Substitutions in a minibinder against Brevibacterium fructosamine kinase

Target, fructosamine kinase from Brevibacterium: MTYRKSASHVPDGFFATEAAGLRWLAETRTVPVVEVRAVHAHALDLERLTEVPPTPQAARTFGAGLAALHRAPCPPHGTLPPGVEQYFFGPLSEPLPIDTAISESMGEASAVRLASLARLLDPGIPALGAVIDRLAAGQFDDDAPPARLHGDLWAGNLLFTEAGGTLIDPAAIAGHPLVDLAMLSLFGAPHLQDILAAWEDAYGTAELGADWRERLGLHQLFGLAAHAVLFGGGYRESTARLAERYA

Starting minibinder, 73 residues: MSYKEKRLKTLLRLLEYWQAEGDYTHEDVLIILEALFEMYPEEIEKIKDDVEKLPNEEAIEKLKEMIKELLSQ

In silico complex, binder last:
């Protein structure tokens, strides 16, 4: 069975970019990823998925698979999937204007992305600016190699099927492995603690240290800032509050 | 479906799953509360104290009622 994802008003290359991201993640053969059946200018034909209730064991299997995805060979931070020149994040009809830059520094690449969002927040958030400066200076860099990221991994983009936890709707980019866990943790997910524990067991703590969970907030700033731009409301205050922890 | 609508439906599904399975914590409930508060601060302020203080099962029912109300708009 095939599911058609379509829209009449999308930027040129939007669905081709999503397909490239899905294929890039799928080629690692680590976690289930929805299969691309066909790519059109204004539509993407996908495998039709049938959701099942998540279980603790399926969550643990997903966590381990996600760790394997994050350990797969990966180009430097900020690199887009093969053949992709433009990064799309956010609403299908009007994606956020996110800059990307390839760097050997996690912080430099992260700072470029986060600064794109910070420029859209008026008035500015001083603490967010301070974190961006620290990122750009490499002050949060660690020994973790860059990872192939889903890039938008929240519970709405993780579907449990008979095949397990399956990824859909990526904004794929090379980046710090905690970026995906940060997004998943930000808005809640079924059996989240099973996912995180299995991820830790499979990924290891040699590069990140046993206290890596304390740094999830740093990587949550992107998601919160994006939501502040899109929706305003409490997201702006939450972004400021979180940024103060890392300023 | 709008981005906010997708988010609300996802949160409702999580609450229904947790309620059916019984495998959740007070912290899980507070994560949902915070997510909703960030989207709808005025509406959620009205129930925030109750959700934080009620037994989890009752707190989940309050969250579900609010989400359904927001989706009906």
């Amino acid at each position: 069975m095939t599911y058609r994802k379509s829209a009449s008003h999308v930027p040129d290359g939007f669905f081709a970019t999503e397909a490239a991201g899905l294929r890039w993640l799928a080629e690692t053969r680590t976690v289930p990823v929805v299969e691309v059946r066909a790519v059109h200018a204004h539509a993407l034909d996908l495998e039709r998925l049938t959701e099942v209730p998540p279980t603790p064991q399926a969550a643990r299997t997903f966590g381990a698979g996600l760790a394997a995805l994050h350990r797969a060979p990966c180009p430097p931070h900020g690199t887009l999937p093969p053949g992709v020149e433009q990064y799309f994040f956010g609403p299908l009809s009007e994606p956020l204007p996110i800059d990307t830059a390839i760097s050997e520094s996690m912080g430099e690449a992260s700072a470029v992305r986060l600064a794109s969002l910070a420029r859209l927040l008026d008035p500015g958030i001083p603490a967010l600016g301070a974190v961006i400066d620290r990122l750009a200076a490499g002050q949060f860099d660690d020994d973790a190699p860059p990872a192939r990221l889903h890039g938008d991994l929240w519970a709405g983009n993780l579907l449990f099927t008979e095949a397990g936890g399956t990824l859909i709707d990526p904004a794929a980019i090379a980046g710090h492995p905690l970026v995906d866990l940060a997004m998943l943790s930000l808005f809640g997910a079924p059996h989240l603690q099973d996912i995180l524990a299995a991820w830790e067991d499979a990924y290891g703590t040699a590069e990140l240290g046993a206290d890596w969970r304390e740094r999830l907030g740093l990587h949550q700033l992107f998601g919160l800032a994006a939501h502040a731009v899109l929706f305003g409301g409490g997201y702006r205050e939450s972004t400021a509050r979180l940024a103060e922890r890392y300023a | 479906m709008s981005y906010k609508e997708k988010r609300l439906k996802t949160l409702l599904r999580l609450l229904e799953y947790w309620q059916a399975e019984g495998d959740y914590t007070h912290e899980d409930v507070l994560i949902i509360l915070e997510a909703l508060f960030e989207m709808y601060p005025e509406e959620i302020e009205k129930i925030k104290d109750d959700v934080e203080k009620l037994p989890n099962e009752e707190a989940i029912e309050k969250l579900k009622e609010m989400i359904k109300e927001l989706l009906s708009q």

The site consisted largely of target loops. Binder helix 1 ran from target H227 and F231, across W154 and F187, to E51, P190 and H191, while binder helix 2 met the target helix carrying G234, Y235, S238 and R241. All structures and outcomes here were computed, and none was measured. Each variant was compared with the parent sequence, meaning the best design up to that point.

1. The Y3→R mutant was predicted to bind the target less avidly than the parent sequence. Binder Y3, near the start of helix 1, had rested against target H227 and F231. With arginine there, the binder could not be placed reliably. A flexible, charged side chain probably suited these rings less well than tyrosine did.

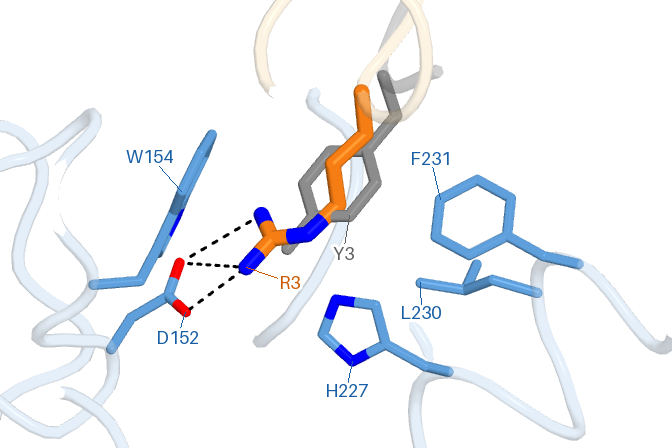
Y3→R near target W154, H227 and F231, with the old side chain in gray, the new one in orange and target residues in blue. The close-ups each come from a single predicted structure, whose polar contacts are dashed; the discussion ignores those that don't recur across predictions.

2. With R13→L engineered into the binder, the target was expected to find it a far looser partner. Binder R13, in helix 1, had lain against target E51 and formed a salt bridge with it. Leucine has no charge to offer that carboxylate, which may be why no dependable binding arrangement emerged.

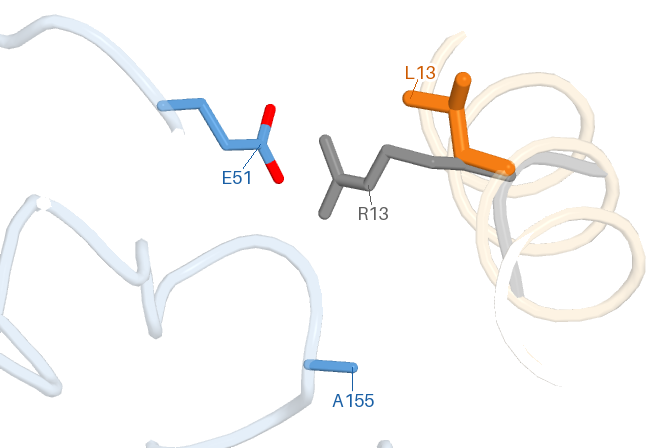
R13→L, superimposed on the parent's pose, with target E51 and A155.

3. The D23→S variant's predicted affinity was about the same as that of the parent sequence. Binder D23, in a loop, had touched and hydrogen-bonded to target H191, but sat near the like charge of target D194. Serine kept no stable contact, while binder L14 gained one with target G188. The lost bond and the relieved repulsion may have cancelled, and D23 was retained.

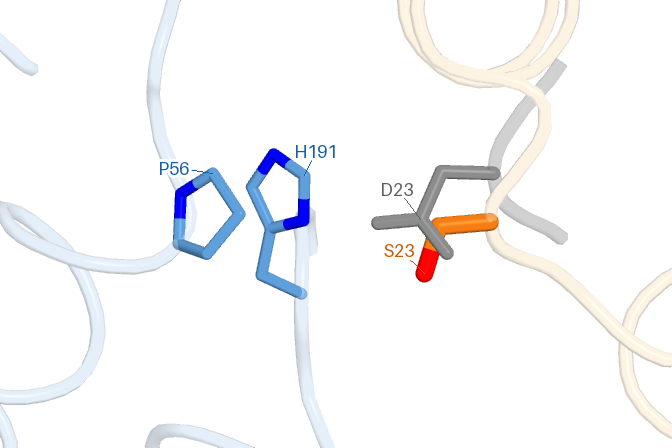
D23→S with target P56 and H191.

4. The E34→P variant was expected to bind far more weakly than the parent sequence. Binder E34, in helix 2, had formed a salt bridge with target R241, and the variant's position on the target was uncertain. Proline both removes the charge and tends to break helices, so either effect could have been responsible.

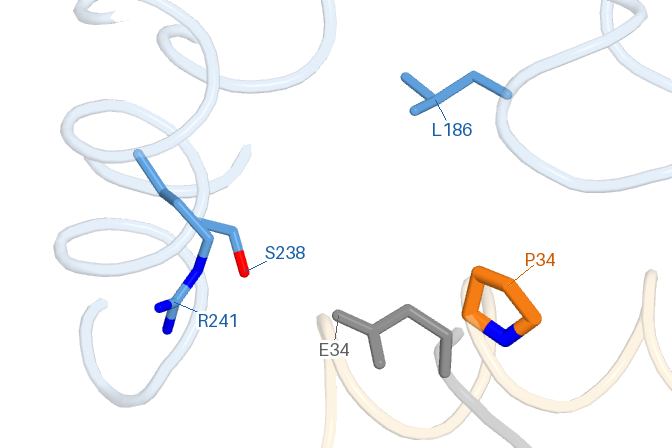
E34→P with target L186, S238 and R241.

5. The R13→H variant was modelled as a weaker binder than the parent sequence, and its docking was poorly defined. Histidine is shorter than arginine and mostly uncharged at neutral pH. Together with the leucine result, this suggested that target E51 was best served by a long, positive side chain.

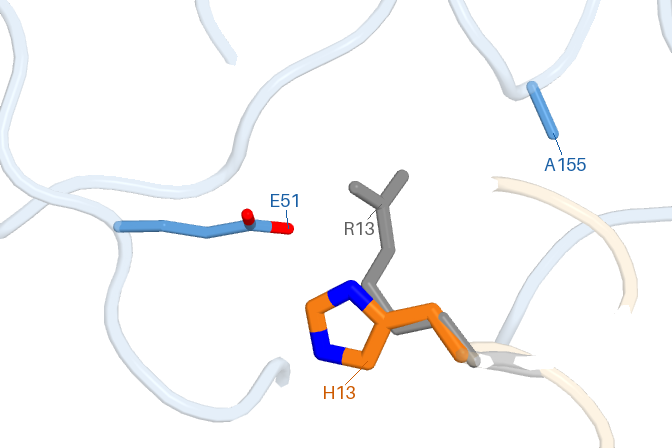
R13→H with target E51 and A155.

6. The Y3→Q mutant was predicted to bind less avidly than the parent sequence. The model gave no trustworthy placement, so glutamine's contacts could not be read. As neutral and charged replacements had both fallen short, the likely common cause was loss of the aromatic ring against target H227 and F231.

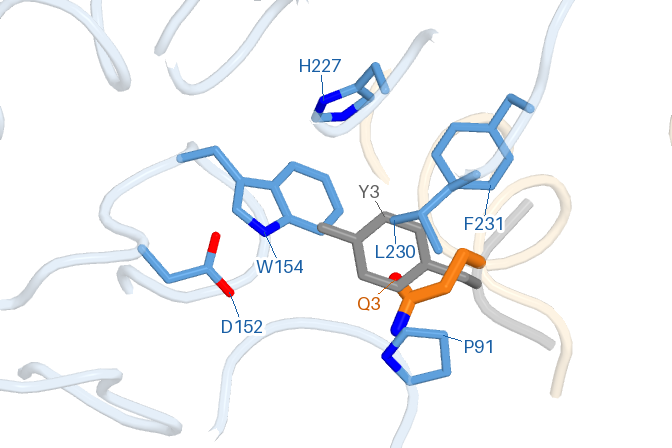
Y3→Q with target W154, H227, L230 and F231.

7. With E21→D built in, the target was expected to find the binder a far tighter partner. Binder E21, late in helix 1, had made no lasting contact, whereas aspartate hydrogen-bonded to target H191. Binder Y17 gave up its contacts with H191 and its bond to the target P54 backbone, bonding instead to target E51, and binder L14 reached target G188. The shorter side chain apparently positioned its carboxylate better, though the rearrangement may also have helped. D21 entered the parent sequence.

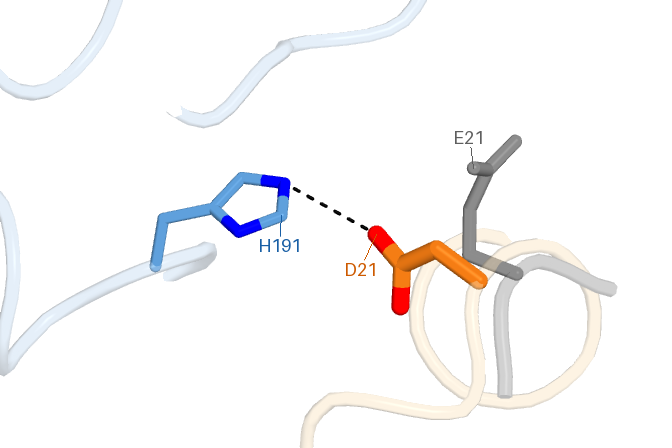
E21→D with target H191.

8. The K6→T variant's computed affinity was far lower than that of the parent sequence. Binder K6, in helix 1, had lain along target W154 and G156, hydrogen-bonded to N157 and paired with the charge of D169. The variant could not be docked with any certainty. Threonine presumably lacked both the reach and the charge for this role.

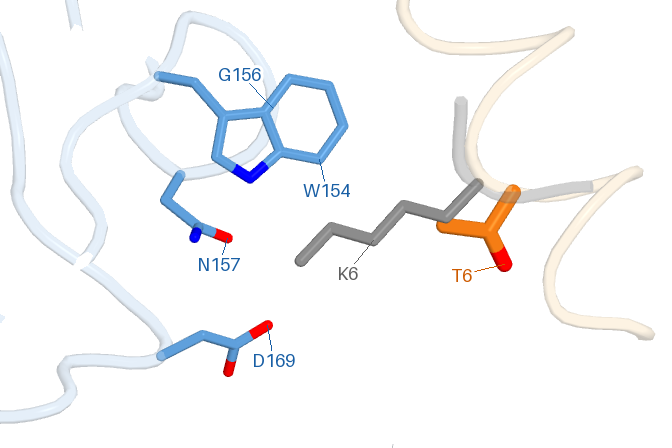
K6→T, superimposed on the parent's pose, with target W154, G156, N157 and D169.

9. The R7→F variant was expected to bind more tightly than the parent sequence. In the parent, R7 of binder helix 1 had touched target W154 and hydrogen-bonded to target H227. Phenylalanine lost that bond but nestled against both W154 and F187 of the target. The backbone of binder A35 also gained a hydrogen bond to target Y235, and binder M39 met target F231. This aromatic patch seemed to prefer a nonpolar ring to a charge. F7 was carried forward alongside D21.

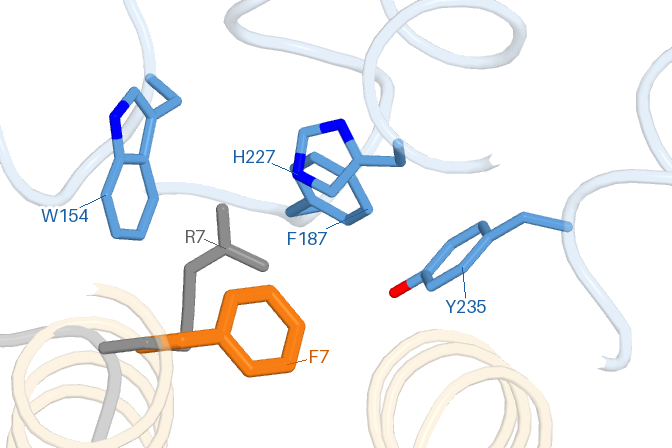
R7→F with target W154, F187, H227 and Y235.

10. The I31→F variant was modelled as a far weaker binder than the parent sequence. Binder I31, in helix 2, had contacted target F187, and phenylalanine reached target L186 as well. However, binder F7 parted from target W154, binder L14 from target G188, and the binder A35 backbone from target Y235. The bulkier ring probably wedged its neighbors away from the target.

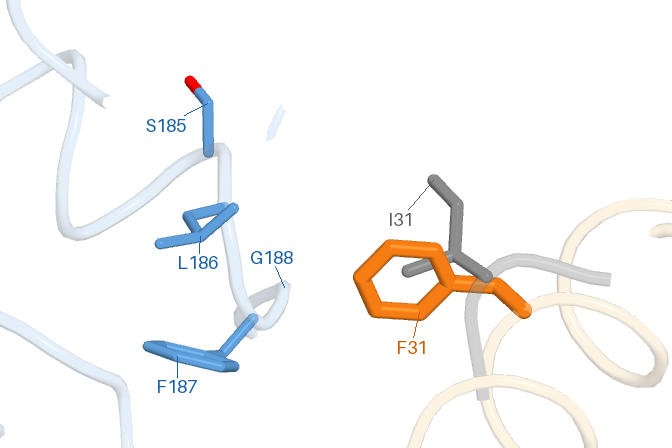
I31→F with target S185, L186, F187 and G188.

11. The L11→V mutant was predicted to bind about as well as the parent sequence. Binder L11, in helix 1, had only grazed target F187. Valine made no persistent contact, and binder L14 slipped off target G188. The position appeared peripheral to the interface, and leucine stayed.

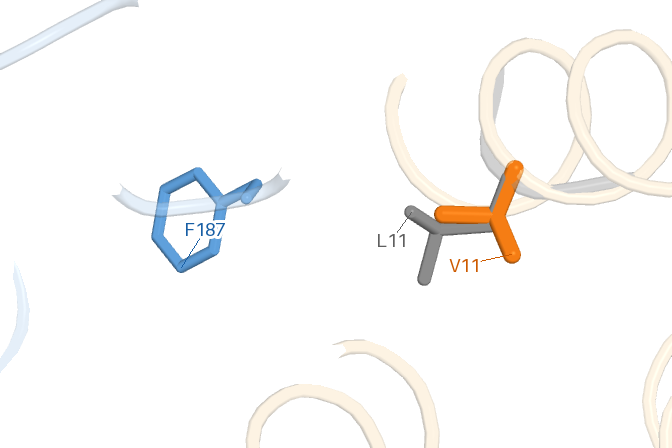
L11→V with target F187.

12. With L14→F introduced, the target was expected to find the binder a looser partner. Binder L14, in helix 1, had sat against the target loop at G188, A189 and P190. Phenylalanine kept these contacts and added target A155, but in binder helix 2, I31, A35 and E38 lost interactions with target F187, Y235 and G234, respectively. Extra bulk on one helix seemed to unseat the other.

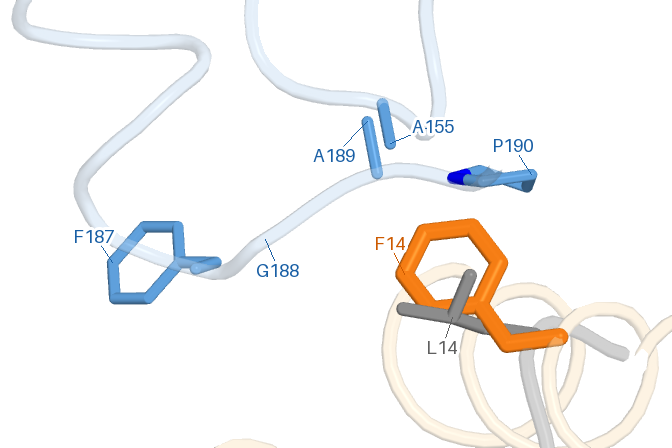
L14→F with target A155, G188, A189 and P190.

13. The D21→S variant's predicted affinity was lower than that of the parent sequence. Serine did not keep aspartate's hydrogen bond to target H191, and binder Y17 returned from target E51 to H191. Neither the longer glutamate nor the smaller, neutral serine had held this bond, suggesting that it depended on a carboxylate at aspartate's reach.

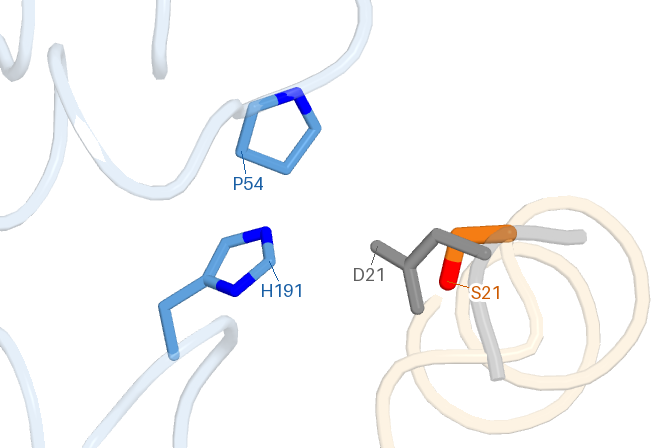
D21→S with target P54 and H191.

14. The Y17→L variant was expected to bind about as tightly as the parent sequence. Binder Y17, in helix 1, had hydrogen-bonded to target E51 and leaned on target P54. Leucine lost the bond but touched both P54 and P190 of the target, while binder E38 gained a salt bridge to target R241. Either nonpolar contact with the prolines sufficed, or the gains offset the loss. Y17 was kept.

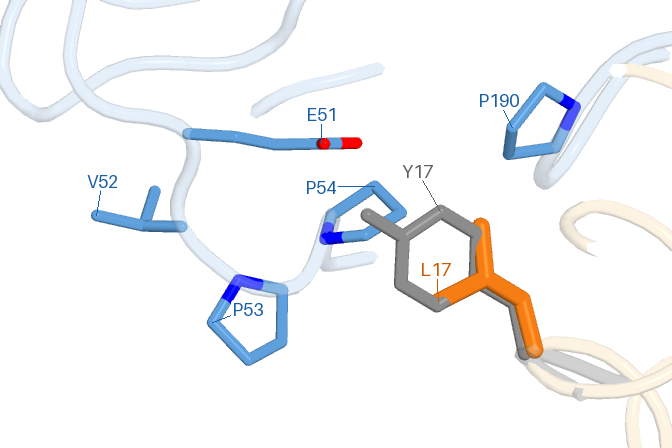
Y17→L with target E51, P54 and P190.

15. The E38→N variant was modelled as a stronger binder than the parent sequence. Like glutamate at this position in binder helix 2, asparagine lay against target G234 and Y235, shared a backbone hydrogen bond with G234 and bonded to target S238. Its own contacts therefore did not explain the gain. Binder E34 acquired a hydrogen bond to S238, perhaps helped by removal of a like charge one turn away. N38 was adopted.

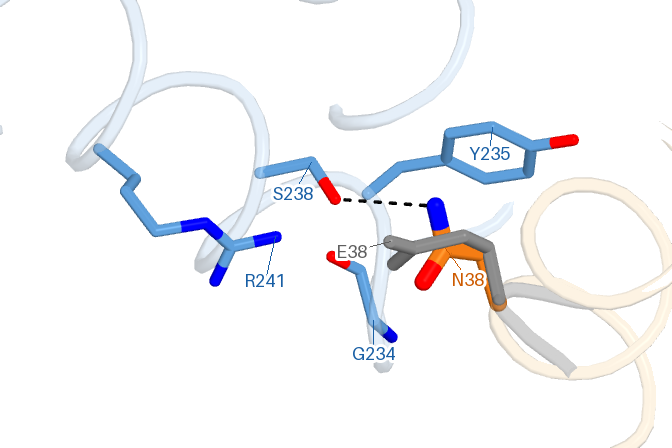
E38→N with target G234, Y235, S238 and R241.

The best design overall carried R7→F + E21→D + E38→N. It was predicted to bind far better than the starting sequence, and its interface was modelled with confidence.

Final sequence: MSYKEKFLKTLLRLLEYWQADGDYTHEDVLIILEALFNMYPEEIEKIKDDVEKLPNEEAIEKLKEMIKELLSQ

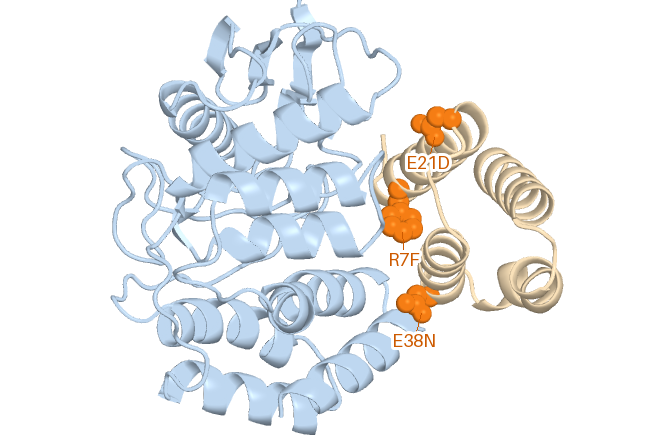
The whole final complex, with the target in pale blue, the binder in pale orange and the substituted side chains F7, D21 and N38 as orange spheres.

Against this target, the predictions favored aromatic rings at binder positions 3 and 7, facing target W154, F187, H227 and F231. They favored long, positive side chains at binder positions 6 and 13, paired with target D169 and E51, and aspartate at position 21 to reach target H191. On binder helix 2, they favored glutamate over proline at position 34, opposite target R241, and neutral asparagine over glutamate at position 38, beside target G234 and S238. Binder positions 11, 17 and 23 tolerated the replacement tried at each.

The predictions also favored medium-sized aliphatic side chains at binder positions 14 and 31, against the target loop from F187 to P190, where phenylalanine added local contact at the expense of contacts elsewhere. Besides that extra bulk, they argued against replacing the ring at position 3 with a flexible polar chain, removing the positive charge at 6 or 13, and putting proline into helix 2 at position 34.